# Designing a nanobody against a DUF3168 protein

The target is a DUF3168 domain-containing protein from Microbacteriaceae.

Target sequence: MGIVLASALVPTRFVDVEVLVLDFLTARIDAPVHTTVPAERPARFVRLWRNGGAAANRIVDRPQVTVEAWSTDSADAADLANRCRDLLLGAYTPMTLVRGVTEVSGPYSTPDPDTETPRYRFTVQLTVRAKR

Starting nanobody, numbered sequentially rather than by an antibody scheme: QVQLQESGGGLVQAGGSLRLSCAASGTLDIILKMGWYRQAPGKERELVAGIGSDGFPLYADSVKGRFTISRDNAKNTVYLQMNSLKPEDTAVYYCAVHVYYRSGGGYSHQYWGQGTQVTVSS

Backbone model:
Amino acid sequence: MGIVLASALVPTRFVDVEVLVLDFLTARIDAPVHTTVPAERPARFVRLWRNGGAAANRIVDRPQVTVEAWSTDSADAADLANRCRDLLLGAYTPMTLVRGVTEVSGPYSTPDPDTETPRYRFTVQLTVRAKR
Amino acid sequence: QVQLQESGGGLVQAGGSLRLSCAASGTLDIILKMGWYRQAPGKERELVAGIGSDGFPLYADSVKGRFTISRDNAKNTVYLQMNSLKPEDTAVYYCAVHVYYRSGGGYSHQYWGQGTQVTVSS
């Protein structure tokens, strides 16, 4: 009685979208991917984080994920950002709970304010089904 | 406390084959990517091949068609089958494993093996 009742009361949960996108991009690009800026910062890397977005209902989430490509060369940072963008918009279907990806803002230059290291940033919105 | 156990390097004649393996153990959470980098004397370390948890492979152009990466998620082990080896493949090969930890708000870390020498003689 108790185990069956406990299972029936388990709430639906949204997956950690940062982990999902981190795993997806890490497999598909030739650069390290992180959710924070590492203490031993590589010269060339990608950072991503959830930048808001609201659940549409209890079974559909619409997270916004910001992706930021860093490089010593501004053209390379832009190319890396565009590669990540193309993957997310065009090749997302291996992320099994993701039902769609749309662009919120395209890549723009935003050099690091402390070091002026070149970097480009963009934001996508994912449509994600809750995990049962 | 992650340990990477590398094996499979050595000396081989051009045209030959080697199979590298790297098993990860210790304090692991989510293993995202496993793969191999190499560094020849006087050169920068470069990606050879990587493979994500979903099995999606990535290869350097110089090794496409000759090397095959694969992964056994149950054993936390990555393999690199190196065929049609050339003298320019001579390098120290480093296993690389990228792990994400959910604790503390989430963070990731890339672990490196100590390297294994691959020498291809003509």

All structures and effects of sequence changes described here come from computer predictions, not measurements.

## The three binding loops

The first variant changes I to Y at position 30 in CDR1 and S to G at position 103 in CDR3. I30 only grazes target V19, and S103 has no steady partner. On assessment, the variant is predicted to outperform the starting nanobody and becomes the working design. Y30 rests against target V19, while G103 stays free. Binder L58 leaves target I29, and binder S108 loses a hydrogen bond to target H34. The larger ring plausibly covers the valine better, although neither replacement is tested alone.

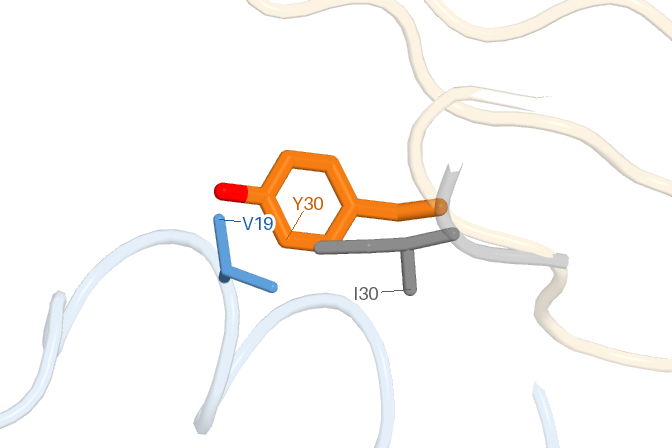
I to Y at position 30 beside target V19, with the old side chain gray, the new one orange and the target blue. These views use one predicted model apiece and draw its polar contacts as dashes; the discussion ignores those that don't recur across predictions.

Next come K to Y at position 33 in CDR1 and G to I at position 52 in CDR2. K33 lies against target T26 and hydrogen-bonds to the backbone of T26 and I29, while G52 brushes target A27. Benchmarked against the working design, the variant ranks far lower for predicted binding. No reliable complex emerges. Losing the lysine's bonds or crowding the glycine's site could each be responsible.

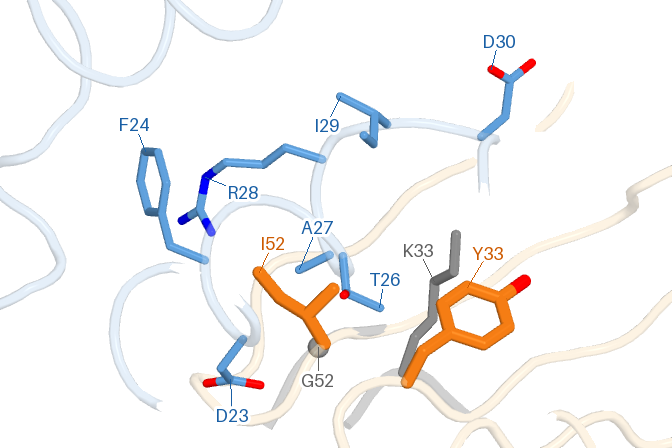
K to Y at position 33 and G to I at position 52, overlaid on the earlier pose near target T26 to I29.

In CDR3, Y to R at position 107 accompanies S to A at position 108. Y107 skims target H34 and T35, and S108 hydrogen-bonds to target V33 and H34. The predicted effect is to leave binding about as it is, so neither is kept. R107 meets target P38, A108 retains the backbone bond to target H34, and binder G105 and G106 gain backbone bonds to target T36 and T35. These may offset the lost bond to V33.

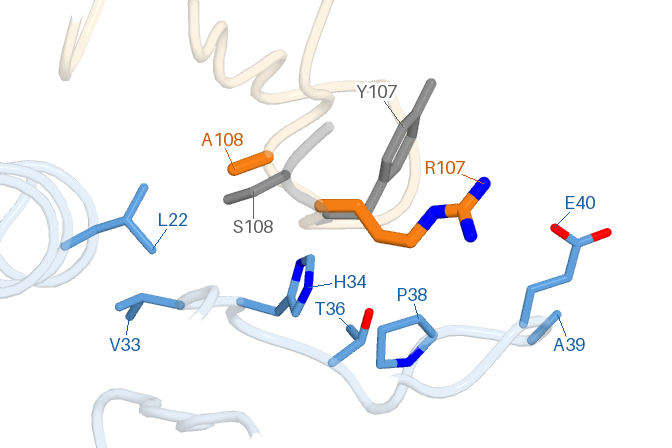
Y to R at position 107 and S to A at position 108 near target V33, H34 and P38.

Within CDR2, G to T at position 52 is paired with F to R at position 56. G52 sits just within reach of target A27, and F56 leans on target R28. This binder is predicted to underperform the working design by a wide margin. Its placement is uncertain, but arginine could repel target R28, and threonine may not fit where glycine does.

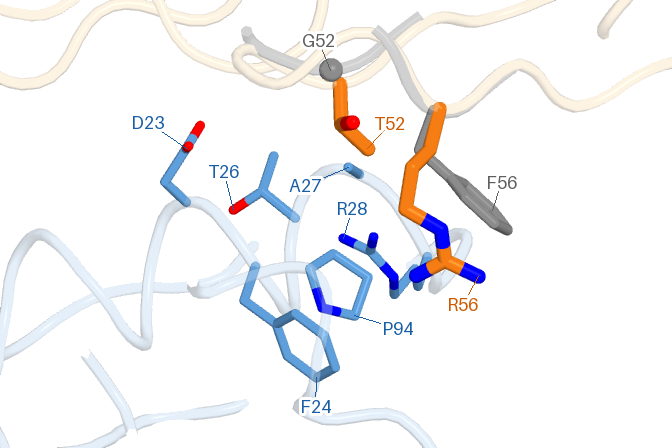
G to T at position 52 and F to R at position 56, overlaid on the earlier pose near target A27 and R28.

Another variant combines D to R at position 54, Y to R at position 100 and S to Y at position 108. D54 forms a salt bridge with target R28, Y100 covers target V19, L22 and T35 and hydrogen-bonds to T35, and S108 bonds to target V33 and H34. Against the working design, it ranks much lower for expected binding. The model cannot settle on a binding mode. Charge reversal, lost hydrophobic cover and added bulk are all possible causes.

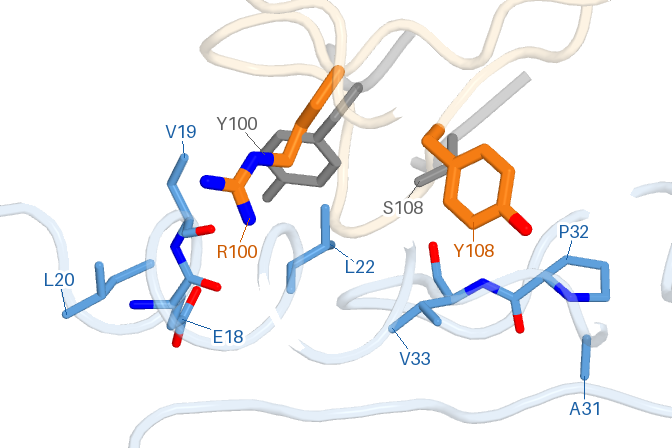
Y to R at position 100 and S to Y at position 108, overlaid on the earlier pose near target V19, L22 and V33.

## Around target T26

A single replacement, H to I at position 98, alters a CDR3 residue resting on target T26. Its computed effect is to strengthen binding, and it enters the working design. I98 keeps that contact, and binder G106 gains a backbone bond to target T35. Isoleucine may suit the threonine's methyl group better, or help the loop settle.

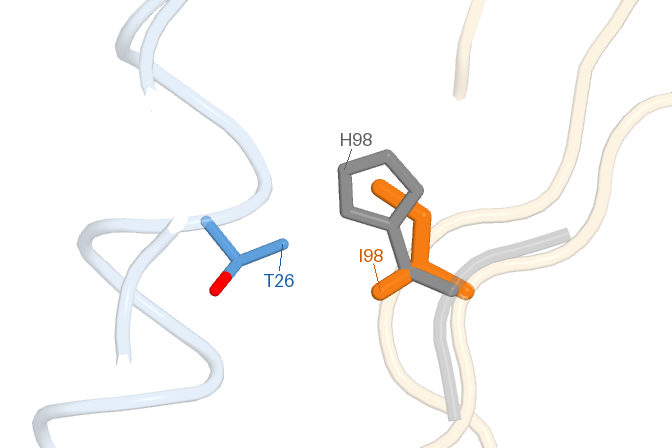
H to I at position 98 beside target T26.

The next pair is K to M at position 33 and G to W at position 52. K33 bonds to the backbone of target T26 and touches T26 and A27, with G52 close by. Assessment predicts that this binder falls far short of the working design. It has no dependable docked structure. Methionine cannot donate lysine's hydrogen bonds, and tryptophan needs much more room. Three different side chains at position 52 now coincide with a lost pose, suggesting little space there, though each comes with a second replacement.

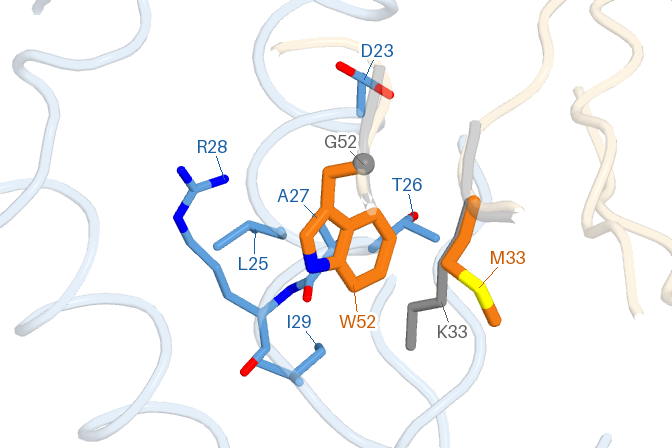
K to M at position 33 and G to W at position 52, overlaid on the earlier pose near target T26 and A27.

## CDR2 and CDR3 along the target's helix and loops

S to V at position 108 removes the hydroxyl from a residue bonded to target V33 and H34. The variant ranks about level with the working design for predicted binding and is set aside. V108 reaches target L22 and binder Y30 meets target D23, but binder Y100 leaves target T35 and binder K33 leaves target A27. Gains and losses appear to cancel.

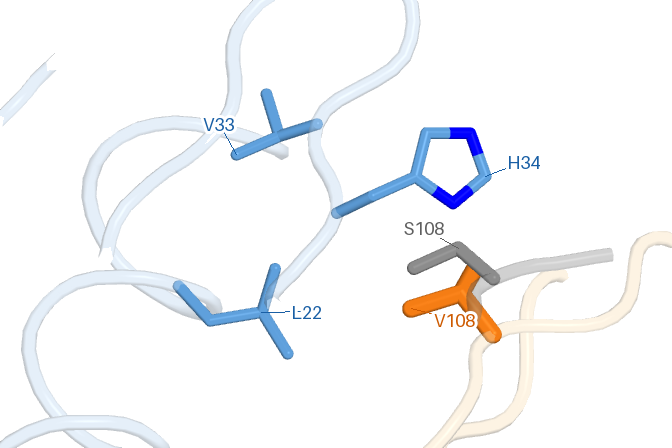
S to V at position 108 near target L22, V33 and H34.

S to V at position 108 is then combined with F to Y at position 56 and G to E at position 106. Beforehand, S108 bonds to target V33 and H34, F56 touches target R28, and the G106 backbone bonds to target T35 and T36. The modelled result is stronger binding, and all three join the working design. Y56 spans target A27 and R28, E106 lies against target P38, and V108 fits against target L22 and H34. Binder Y30 shifts from target V19 to hydrogen-bond with D23, and binder L47 meets target D30, while binder I98 and K33 lose contact with target T26 and A27, respectively. Since valine alone changes little, the gain probably needs at least one of its partners.

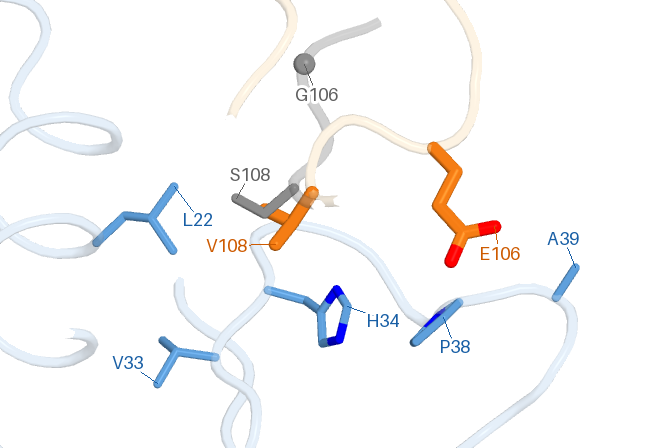
G to E at position 106 and S to V at position 108 near target L22, H34 and P38, with the old binder overlaid on the new pose.

S to D at position 53 comes with Y to F at position 100. S53 hydrogen-bonds to target D23, and Y100 covers target V19 and L22. This binder is predicted to underperform the working design. F100 preserves both ring contacts, but D53 puts one negative charge beside another, making repulsion from target D23 the likelier cause.

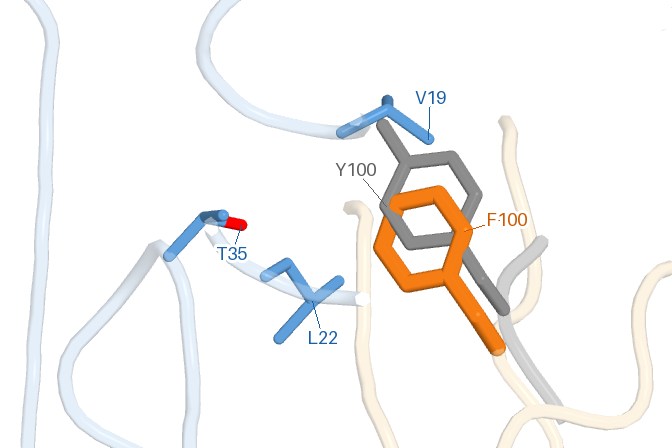
Y to F at position 100 near target V19, L22 and T35.

The following variant has Y to A at position 56 and V to P at position 108. Y56 lies across target A27 and R28, and V108 touches target L22 and H34. In predicted binding it ranks far below the working design. A56 retains only target R28, and P108 only target L22. Small gains by binder L58 and E106 apparently cannot make up for this, and proline may also constrain the loop.

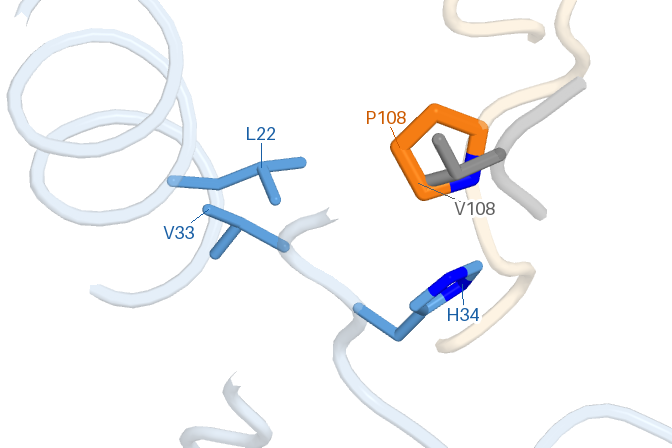
V to P at position 108 near target L22, V33 and H34.

Now Y to I at position 56 joins L to W at position 58 and Y to H at position 107. Y56 covers target A27 and R28, L58 lightly touches target A27 through D30, and Y107 rests on target T36. Their expected effect is to weaken binding greatly. W58 meets target D30 and H107 bonds to target T35, but I56 scarcely reaches the helix. Binder K33 loses its bond to target T26, and binder L47 leaves target D30. The missing ring at 56 and extra bulk at 58 may both disturb the fit.

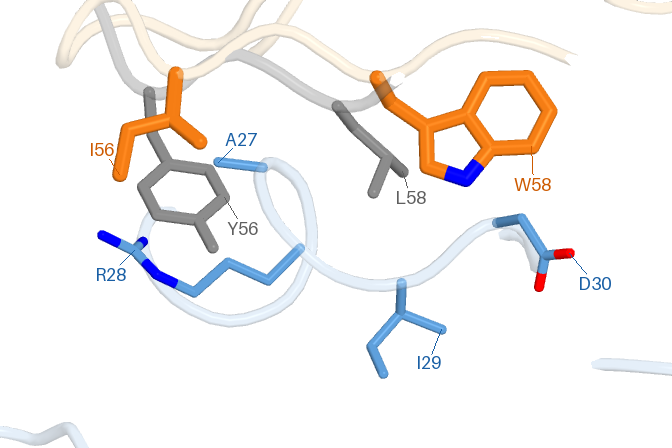
Y to I at position 56 and L to W at position 58 near target A27 to D30.

## Around target D23 and R28

L to H at position 32 is tested with D to E at position 54. L32 nestles against target L22, D23 and T26, and D54 pairs with target R28. The binder is assessed as far behind the working design in predicted binding. No trustworthy pose results. Glutamate keeps the charge, so suspicion falls on placing polar histidine in a leucine's site, though this is not isolated.

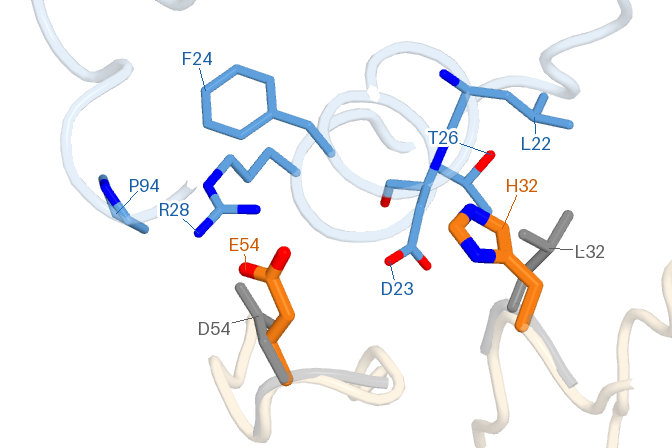
L to H at position 32 and D to E at position 54, overlaid on the earlier pose near target L22, D23 and R28.

D to Q at position 54 and Y to Q at position 107 replace the salt bridge partner of target R28 and the ring on target T36. Benchmarked against the working design, the variant ranks higher for predicted binding, and both are carried forward. Q54 only brushes target D23, Q107 hydrogen-bonds to target T35, and binder L58 settles against target I29. The salt bridge is thus dispensable here. Removing an acid near target D23 may help, as may the new bond.

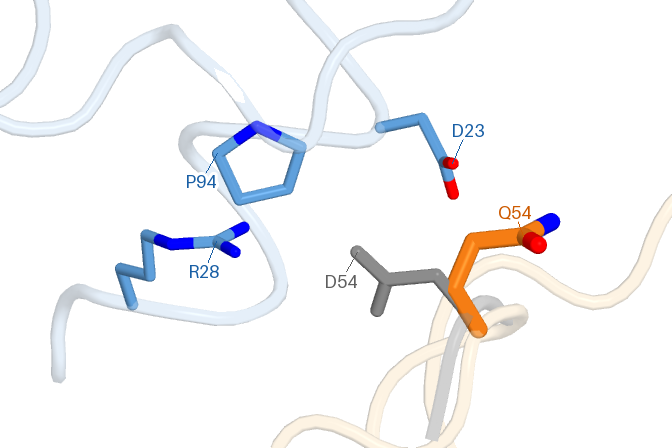
D to Q at position 54 near target D23 and R28.

## The faces of target L22 and A27

Y to F at position 56 is paired with Y to N at position 100. Y56 touches target A27 and R28, and Y100 touches target V19 and L22. The computed effect is weaker binding than the working design's. F56 keeps its contacts, whereas N100 hardly reaches either hydrophobic partner, the more likely source of the loss. Binder Y30 also loses its bond to target D23.

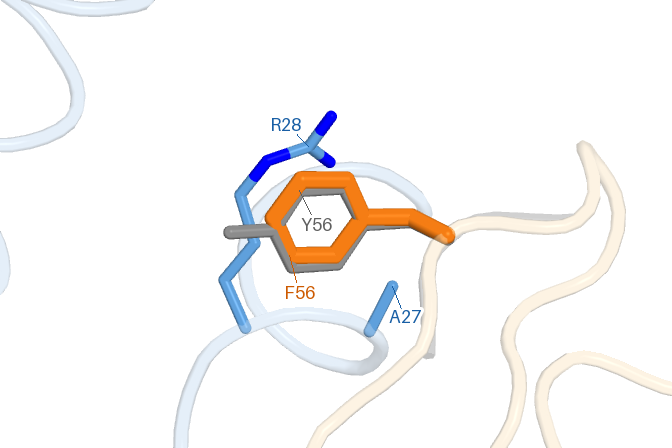
Y to F at position 56 beside target A27 and R28.

V to T at position 108 swaps a methyl for a hydroxyl against target L22 and H34. This binder is predicted to underperform the working design by a large amount. T108 makes only glancing contacts, and binder Y30 loses its bond to target D23. Serine and valine perform alike earlier, so the preference for a nonpolar side chain seems to depend on the replacements made since.

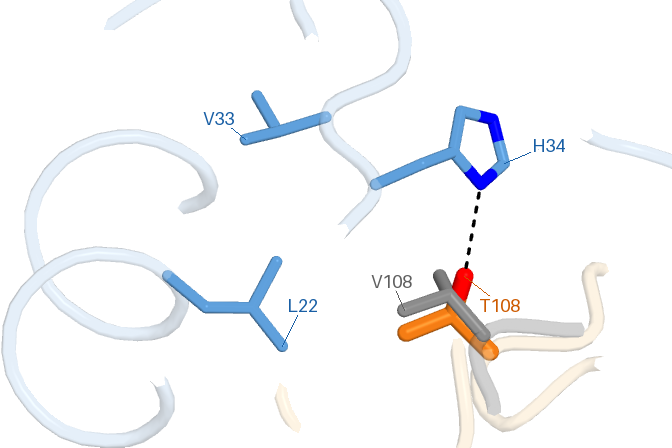
V to T at position 108 near target L22, V33 and H34.

Another combination is Y to F at position 56, E to G at position 106 and V to A at position 108. Y56 covers target A27 and R28, E106 touches target P38 and bonds to the A39 backbone, and V108 meets target L22 and H34. The variant ranks far below the working design for modelled binding. F56 holds its contacts, while G106 and A108 make backbone bonds to target T35 and H34. Binder Y30 and Y100 gain contact with target V19 and T35, but Y30 loses its bond to target D23 and binder L58 leaves target I29 and D30. The new contacts apparently cannot replace the lost ones.

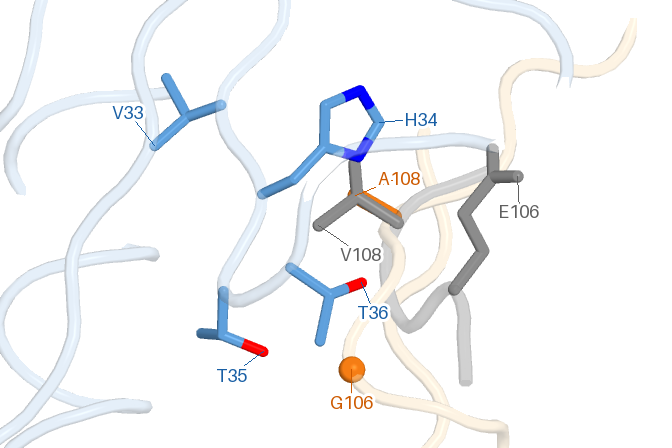
E to G at position 106 and V to A at position 108 near target V33 to T36, with the old binder overlaid on the new pose.

## What this target wants from a binder

The best design carries Y30, Q54, Y56, I98, G103, E106, Q107 and V108. It is predicted to bind far better than the start, with a confidently modelled interface.

Final sequence: QVQLQESGGGLVQAGGSLRLSCAASGTLDYILKMGWYRQAPGKERELVAGIGSQGYPLYADSVKGRFTISRDNAKNTVYLQMNSLKPEDTAVYYCAVIVYYRGGGEQVHQYWGQGTQVTVSS

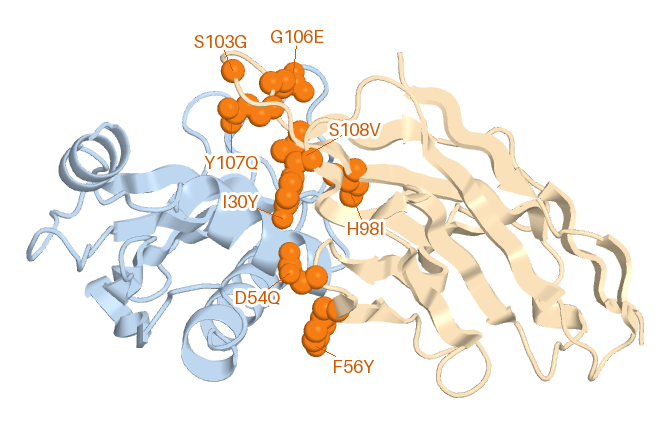
The final complex, with the target pale blue, the binder pale orange and the changed side chains as orange spheres.

The predictions favor hydrophobic cover for the target's helix: binder L32, V108 and an aromatic ring at 100 around target L22, with that ring also reaching V19, and another ring at 56 across target A27 and R28. Isoleucine is preferred to histidine at binder position 98. Target D23 takes neutral hydrogen-bond donors, binder Y30 and S53, while binder K33 bonds to the backbone of target T26 and I29.

Along the target's loops, binder L47 and L58 lie against D30, binder Q107 bonds to T35, and binder E106 reaches P38 and A39. Binder R102 forms a salt bridge with target D16, although its contribution is untested.

The predictions argue against an acid at binder position 53, arginine facing target R28, any enlargement of binder G52, and giving up binder K33 or L32 or the rings at 56 and 100. Those warnings rest on combined replacements. The clearest single warning is against threonine at binder position 108, where the finished interface favors valine.